Changes to a minibinder against anthranilate synthase component II

The target is bacterial aminodeoxychorismate/anthranilate synthase component II.

Target sequence: MTTRLLLIDNYDSFTYNLVQAFLVLGAEVTVRRNDEIGVNEALGMDLTHLCISPGPGRPEDAGVSLEMIAAFAGRRPLLGVCLGHQCLVQHFGGRIVAAQRLMHGKTSQVLHDGSALYGGLGQPFQAGRYHSLAAEPDSLPAELIRSAWTERGEIMGVRHRELPLVGVQFHPESVLTPDGDRLLANFLAMRGD

Starting binder sequence: QDGFEPIKDLAQIKRARRLAREIVARHPQAFKEADGPRLVVRDGVPYLVFRDADGELQEIPLQ

Predicted starting complex, target first:
């Protein structure tokens, strides 16, 4: 067992699919709801990775999610998915606004920057989308790089310039994202400090 | 549904995830208008769950 992942569950039906994907990839997964664990408890766990799940609402409604990002930035690789991605963007000062398009189980072709998270994925690749909020493109802070996008300019992913912090607006765990398990495996291969 | 069930058979879940993706890939017209496709486990049985173009809930067993 080389990966011990804490997944913060933001009360989302996709969290289960994400847990399944990580388990199939060989991770040891601990799942805690965003209101049933604190930062001090998480810091005491022997973790290798952290994941912030999808969920309803806005980042300020995501319980401990923003605090977990603050505490684990620079300590462990972290992936934010959908709401979790929005939490990551907001933590560094980006704005979360109404999405250009409302997506509820639709797909997009996603372009990417070829960074570590996207190793071996097609350019573009198909991704499932289930969101009404998104990062505002002109608001990305200097610490974040747009790592994935659609041809319409919609931000689909970000990465921190220095730290192993990644976010994706799409759902890699979805049946609508055929190559999503490769992306998740790439995340699990990331090393923290 | 919305709950988390303990995973008791990882090999079964791995097969179900593969089958669900194959079903979606083989039926692009049916899933072009579908809403919210996801894998759900109930009483140890995995299902592909979605709302079809008419808004009706569909549940396909993945066994």
């Amino acid at each position: 067992m080389t990966t011990r992942l804490l997944l913060i569950d933001n009360y989302d039906s996709f969290t289960y699919n994400l847990v399944q994907a990580f388990l199939v990839l060989g991770a040891e997964v601990t799942v805690r709801r965003n209101d049933e664990i604190g930062v001090n408890e998480a810091l005491g766990m022997d973790l290798t990775h952290l994941c912030i799940s999808p969920g309803p609402g806005r980042p300020e409604d995501a319980g401990v999610s923003l605090e977990m990002i603050a505490a684990f930035a620079g300590r462990r690789p972290l992936l934010g998915v959908c709401l979790g991605h929005q939490c990551l963007v907001q933590h560094f000062g980006g704005r979360i606004v109404a999405a250009q398009r409302l997506m509820h189980g639709k797909t997009s072709q996603v372009l990417h920057d070829g960074s570590a998270l996207y190793g071996g994925l097609g350019q573009p690749f198909q991704a499932g989308r289930y969101h009404s909020l998104a990062a505002e493109p002109d608001s990305l802070p200097a610490e974040l790089i747009r790592s994935a996008w659609t041809e319409r300019g919609e931000i689909m992913g970000v990465r921190h310039r220095e730290l192993p912090l990644v976010g994706v607006q799409f759902h890699p765990e979805s049946v609508l994202t055929p190559d999503g398990d490769r992306l998740l495996a790439n995340f699990l291969a990331m090393r923290g400090d | 549904q919305d709950g988390f069930e303990p995973i008791k058979d990882l090999a079964q879940i791995k097969r179900a995830r593969r089958l669900a993706r194959e079903i979606v890939a083989r039926h692009p017209q049916a899933f072009k208008e579908a809403d919210g496709p996801r894998l759900v486990v109930r009483d140890g049985v995995p299902y592909l769950v979605f709302r079809d173009a008419d808004g009706e809930l569909q549940e396909i067993p993945l066994q």

All structures and binding effects here are computed estimates that await experimental confirmation.

The first trial makes I13N in the binder's helix, where isoleucine rests against target Q20. In silico, this should lower affinity. Asparagine hydrogen-bonds to the Q20 backbone and reaches target V24, but binder I7 loses target L23. The new bond may not repay the cost of partly burying a polar group. The starting design remains the current lead.

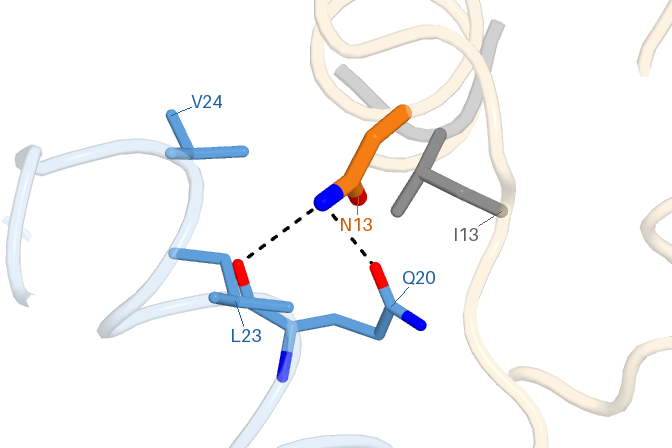
I13N beside target Q20, L23 and V24, with the old side chain gray, the new one orange and target residues blue. Throughout, dashed lines are the polar contacts of just the one model drawn; the discussion ignores those that don't recur across predictions.

Next comes R17K, also in the helix. The arginine hydrogen-bonds to the backbone of target N17, touches target A21 and forms a salt bridge with target D181. Predicted association is strongly disfavored relative to the current lead. Lysine keeps only the salt bridge, and the binder shifts, its I7 and L10 leaving target L23. Charge alone seems insufficient without arginine's reach and broad hydrogen-bonding group.

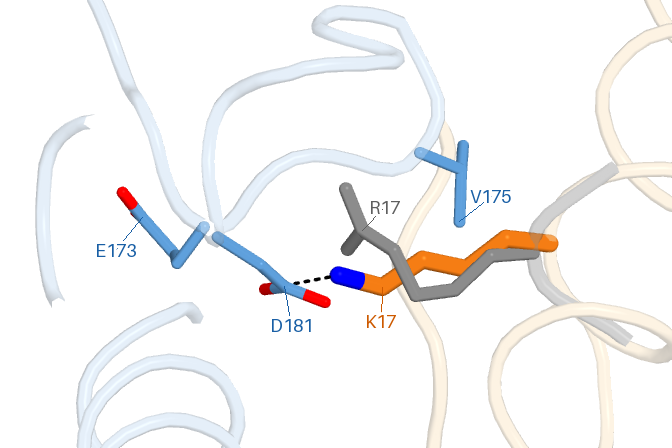
R17K near target E173, V175 and D181, with the old binder laid onto the new pose.

The third trial pairs V24F with F50W. Binder V24 meets target V175 from the helix, while F50, in the second strand, has no lasting target contact. The predicted verdict is a gain, and this becomes the current lead. F24 still meets V175, W50 stays off the target, and the binder resettles with its P6 and K8 against target Y16. The larger ring may cover V175 better, but neither change can be credited alone.

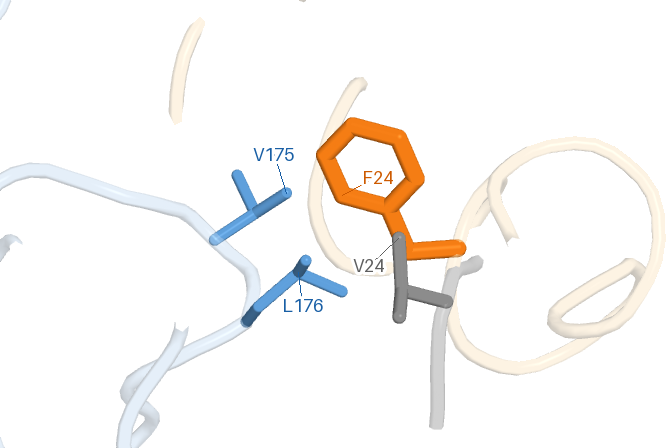
V24F beside target V175 and L176.

G36T changes a binder loop glycine that only grazes target F14 and Y130. It appears to boost predicted binding and is carried forward. Threonine lies against both rings, binder F31 reaches target V175, and binder D35 gains a hydrogen bond to target H104. A small branched side chain probably fills spare room and steadies the loop.

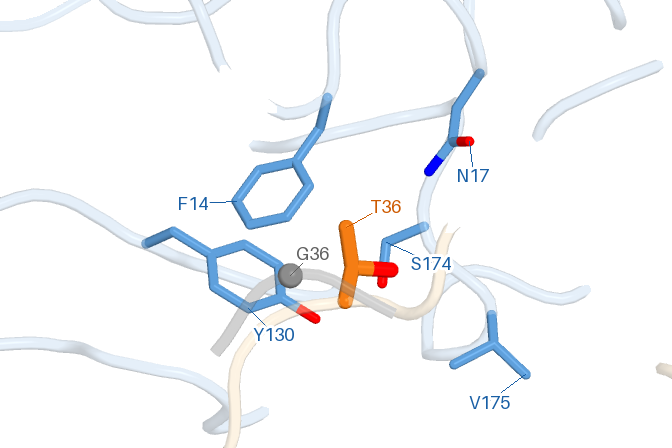
G36T among target F14, N17, Y130, S174 and V175.

R17A and F24K are tried together, replacing the binder's partners for target A21 and D181 and for target V175, respectively. In silico, the pair should sharply lower affinity. No reliable bound arrangement emerges, so new contacts cannot be read. Losing a salt bridge and placing a charge by a hydrophobic patch could each contribute.

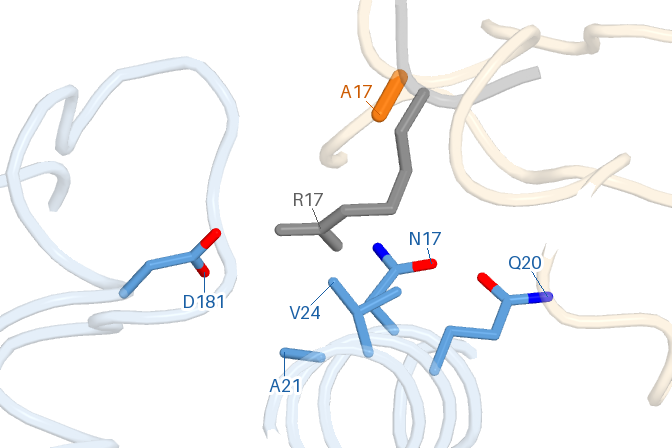
R17A near target N17, Q20, A21, V24 and D181, with the variant laid onto the earlier design's pose.

The next trial combines L10M and D35G. Binder L10 sits against target L23 and V24 from the helix, and loop residue D35 touches target F14 and hydrogen-bonds to target H104. Modelled association falls far below the current lead's. Methionine keeps both of leucine's partners, whereas glycine loses the hydrogen bond and merely brushes target F14 and Y130. That makes D35G the likelier cause, though it is not isolated.

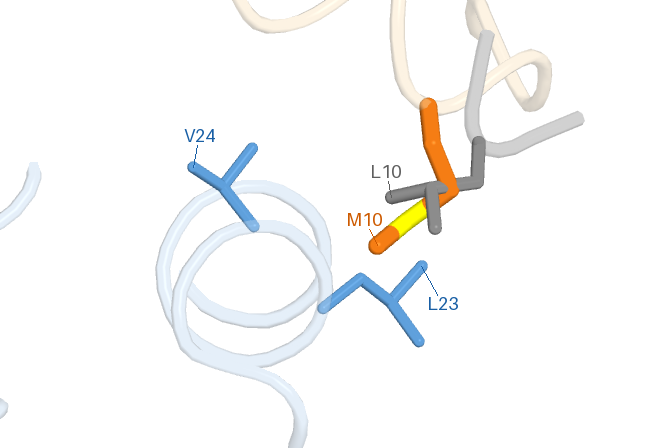
L10M beside target L23 and V24.

P37D replaces a binder loop proline that touches target V175 and hydrogen-bonds through its backbone to target N17. The computed verdict is a loss. Aspartate keeps both interactions, so the contacts do not explain it. Proline's rigidity may matter, or a charge may sit poorly beside valine.

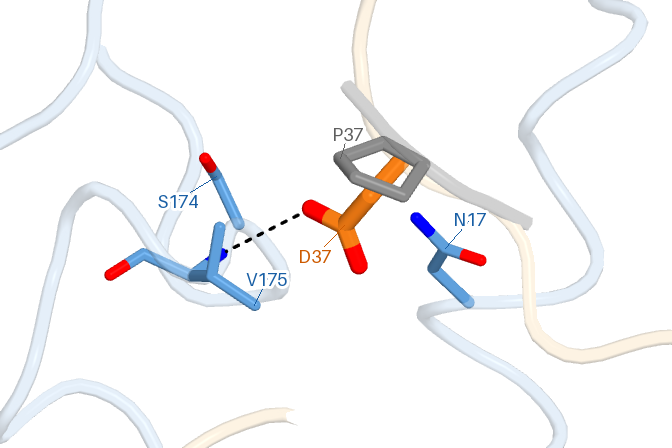
P37D near target N17, S174 and V175.

A20V alters a binder helix position with no persistent target contact. It appears to strengthen predicted binding and joins the current lead. Valine reaches target V175, and binder L39 now lies against target Q20, although binder K8, T36 and R38 each lose a contact. Extra hydrophobic cover for V175 plausibly outweighs those losses.

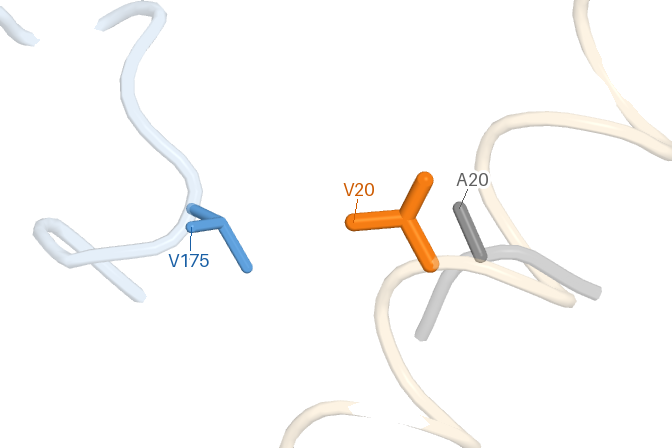
A20V beside target V175.

A34K replaces a binder loop alanine that skims target H104, G105 and Y130. In silico, affinity should drop steeply. Lysine only brushes Y130, while binder D35 loses its bond to H104, binder E33 leaves target K106 and binder L10 leaves target L23. The long, charged side chain probably unsettles a closely fitted loop.

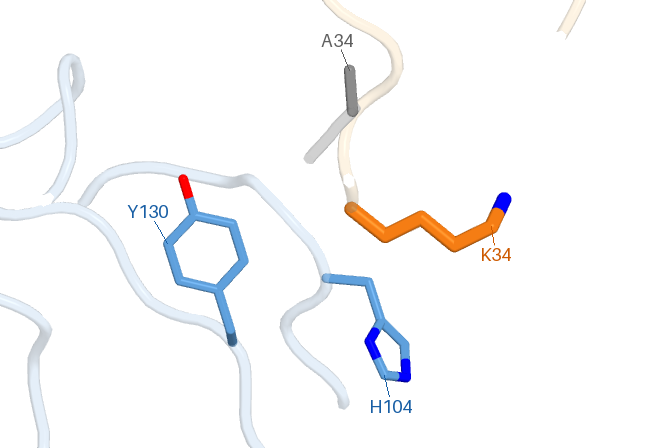
A34K near target H104 and Y130.

D35I, on its own, replaces the binder aspartate that meets target F14 and H104. Association is predicted to be much less favorable than for the current lead. Isoleucine finds no steady partner, and neighboring T36 loses its hold on target S174 and V175. Together with the earlier glycine variant, this suggests that the aspartate's hydrogen bond helps position the loop.

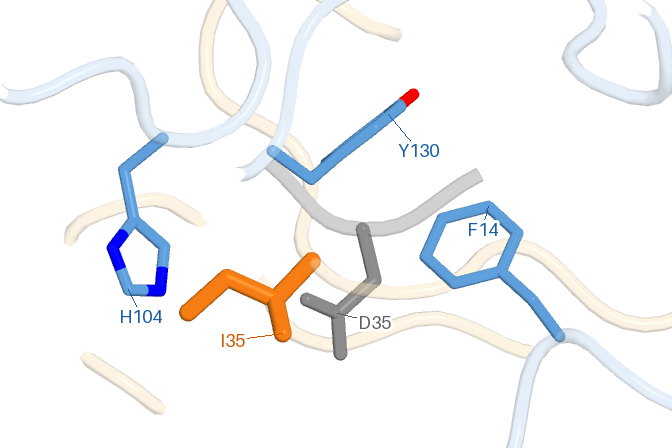
D35I near target F14, H104 and Y130.

F31S and K32S change the same binder loop, where F31 contacts target V175 and K32 lightly touches target G105. The predicted verdict is a large loss. Both serines only graze G105. Binder T36 gains hydrogen bonds to target Y130 and S174, but binder F24, E33 and D35 lose their links to target L176, K106 and H104, respectively. Removing the ring from V175 is a plausible cause, though the changes are not separated.

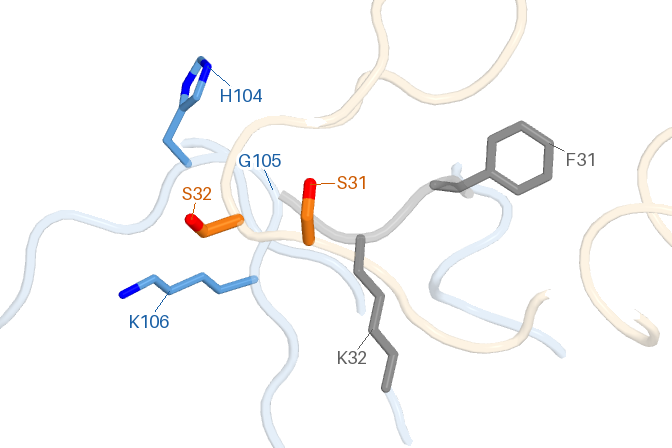
F31S and K32S near target H104, G105 and K106, with the old binder laid onto the new pose.

I7S alters the binder's opening loop, where I7 hydrogen-bonds through its backbone to target Q20. It appears to compromise predicted binding. Serine keeps that bond, but binder L39 slips off Q20 while binder K8 regains target Y16. Isoleucine may help by supporting nearby binder residues.

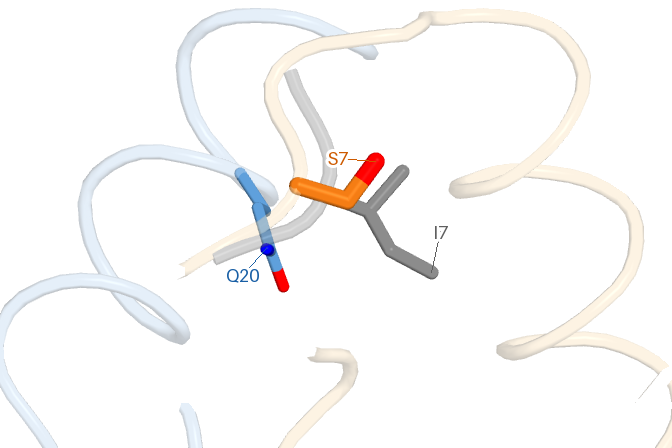
I7S beside target Q20.

K32L revisits the binder lysine at the fringe of target G105. In silico, affinity should be about unchanged, so the current lead stays. Leucine reaches target L176, but this contact is perhaps too peripheral to matter. The tolerance here points toward F31S as the costlier of the two loop serines, without proving it.

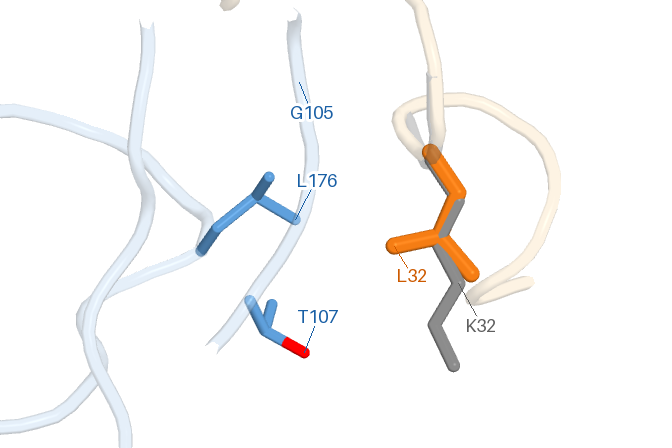
K32L near target G105, T107 and L176.

R21A and F24L come together in the binder's helix, where R21 forms a salt bridge with target D181 and F24 covers target V175 and L176. Predicted association is on par with the current lead, which is retained. Alanine loses the bridge, and leucine keeps only V175. Unless the changes offset each other, this bridge seems dispensable, perhaps because binder R17 also pairs with D181.

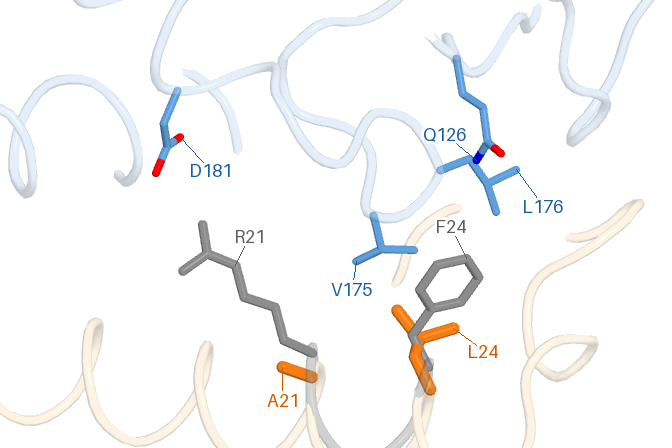
F24L and R21A near target Q126, V175, L176 and D181.

L10F is paired with P37G. Binder L10 contacts target L23 and V24, while binder P37 meets target N17 and V175. The computed verdict is a heavy loss. Phenylalanine keeps only V24, glycine keeps only the backbone bond to N17, and binder D35 and T36 lose their hydrogen bonds to target H104 and V175. An oversized ring, a loosened loop or both could be responsible.

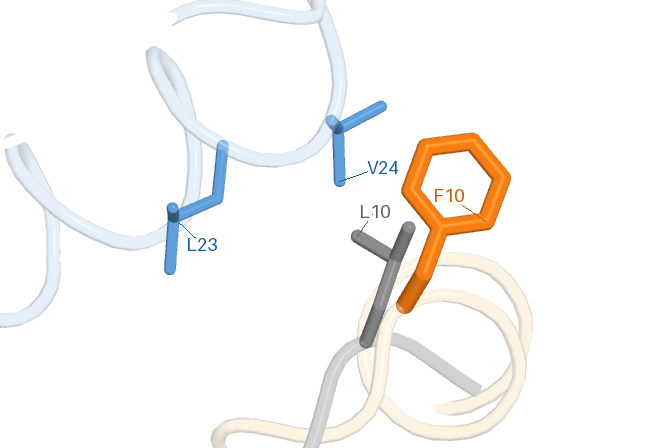
L10F beside target L23 and V24.

The best design overall carries A20V, V24F, G36T and F50W. It is predicted to bind far better than the start, with a confidently modelled interface.

Final binder sequence: QDGFEPIKDLAQIKRARRLVREIFARHPQAFKEADTPRLVVRDGVPYLVWRDADGELQEIPLQ

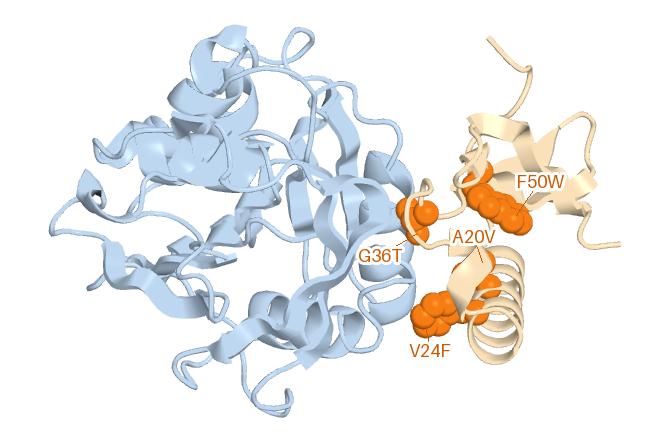
The final complex, with the target pale blue, the binder pale orange and side chains that differ from the start as orange spheres.

The predictions favor hydrophobic cover around target V175, supplied by binder V20, F24, F31 and P37, with leucine apparently acceptable at position 24. Along the target helix bearing Q20, L23 and V24, they favor keeping binder I7, L10 and I13. For target D181, they favor arginine at binder position 17, while position 21 seems more forgiving.

In the binder loop facing target F14, H104 and Y130, the predictions favor a small residue at 34, a hydrogen-bonding aspartate at 35, threonine at 36 and proline at 37. They disfavor polar replacements for the hydrophobic residues above, lysine at 17 or 34, and changes that separate binder D35 from target H104, a feature shared by several of the largest predicted losses.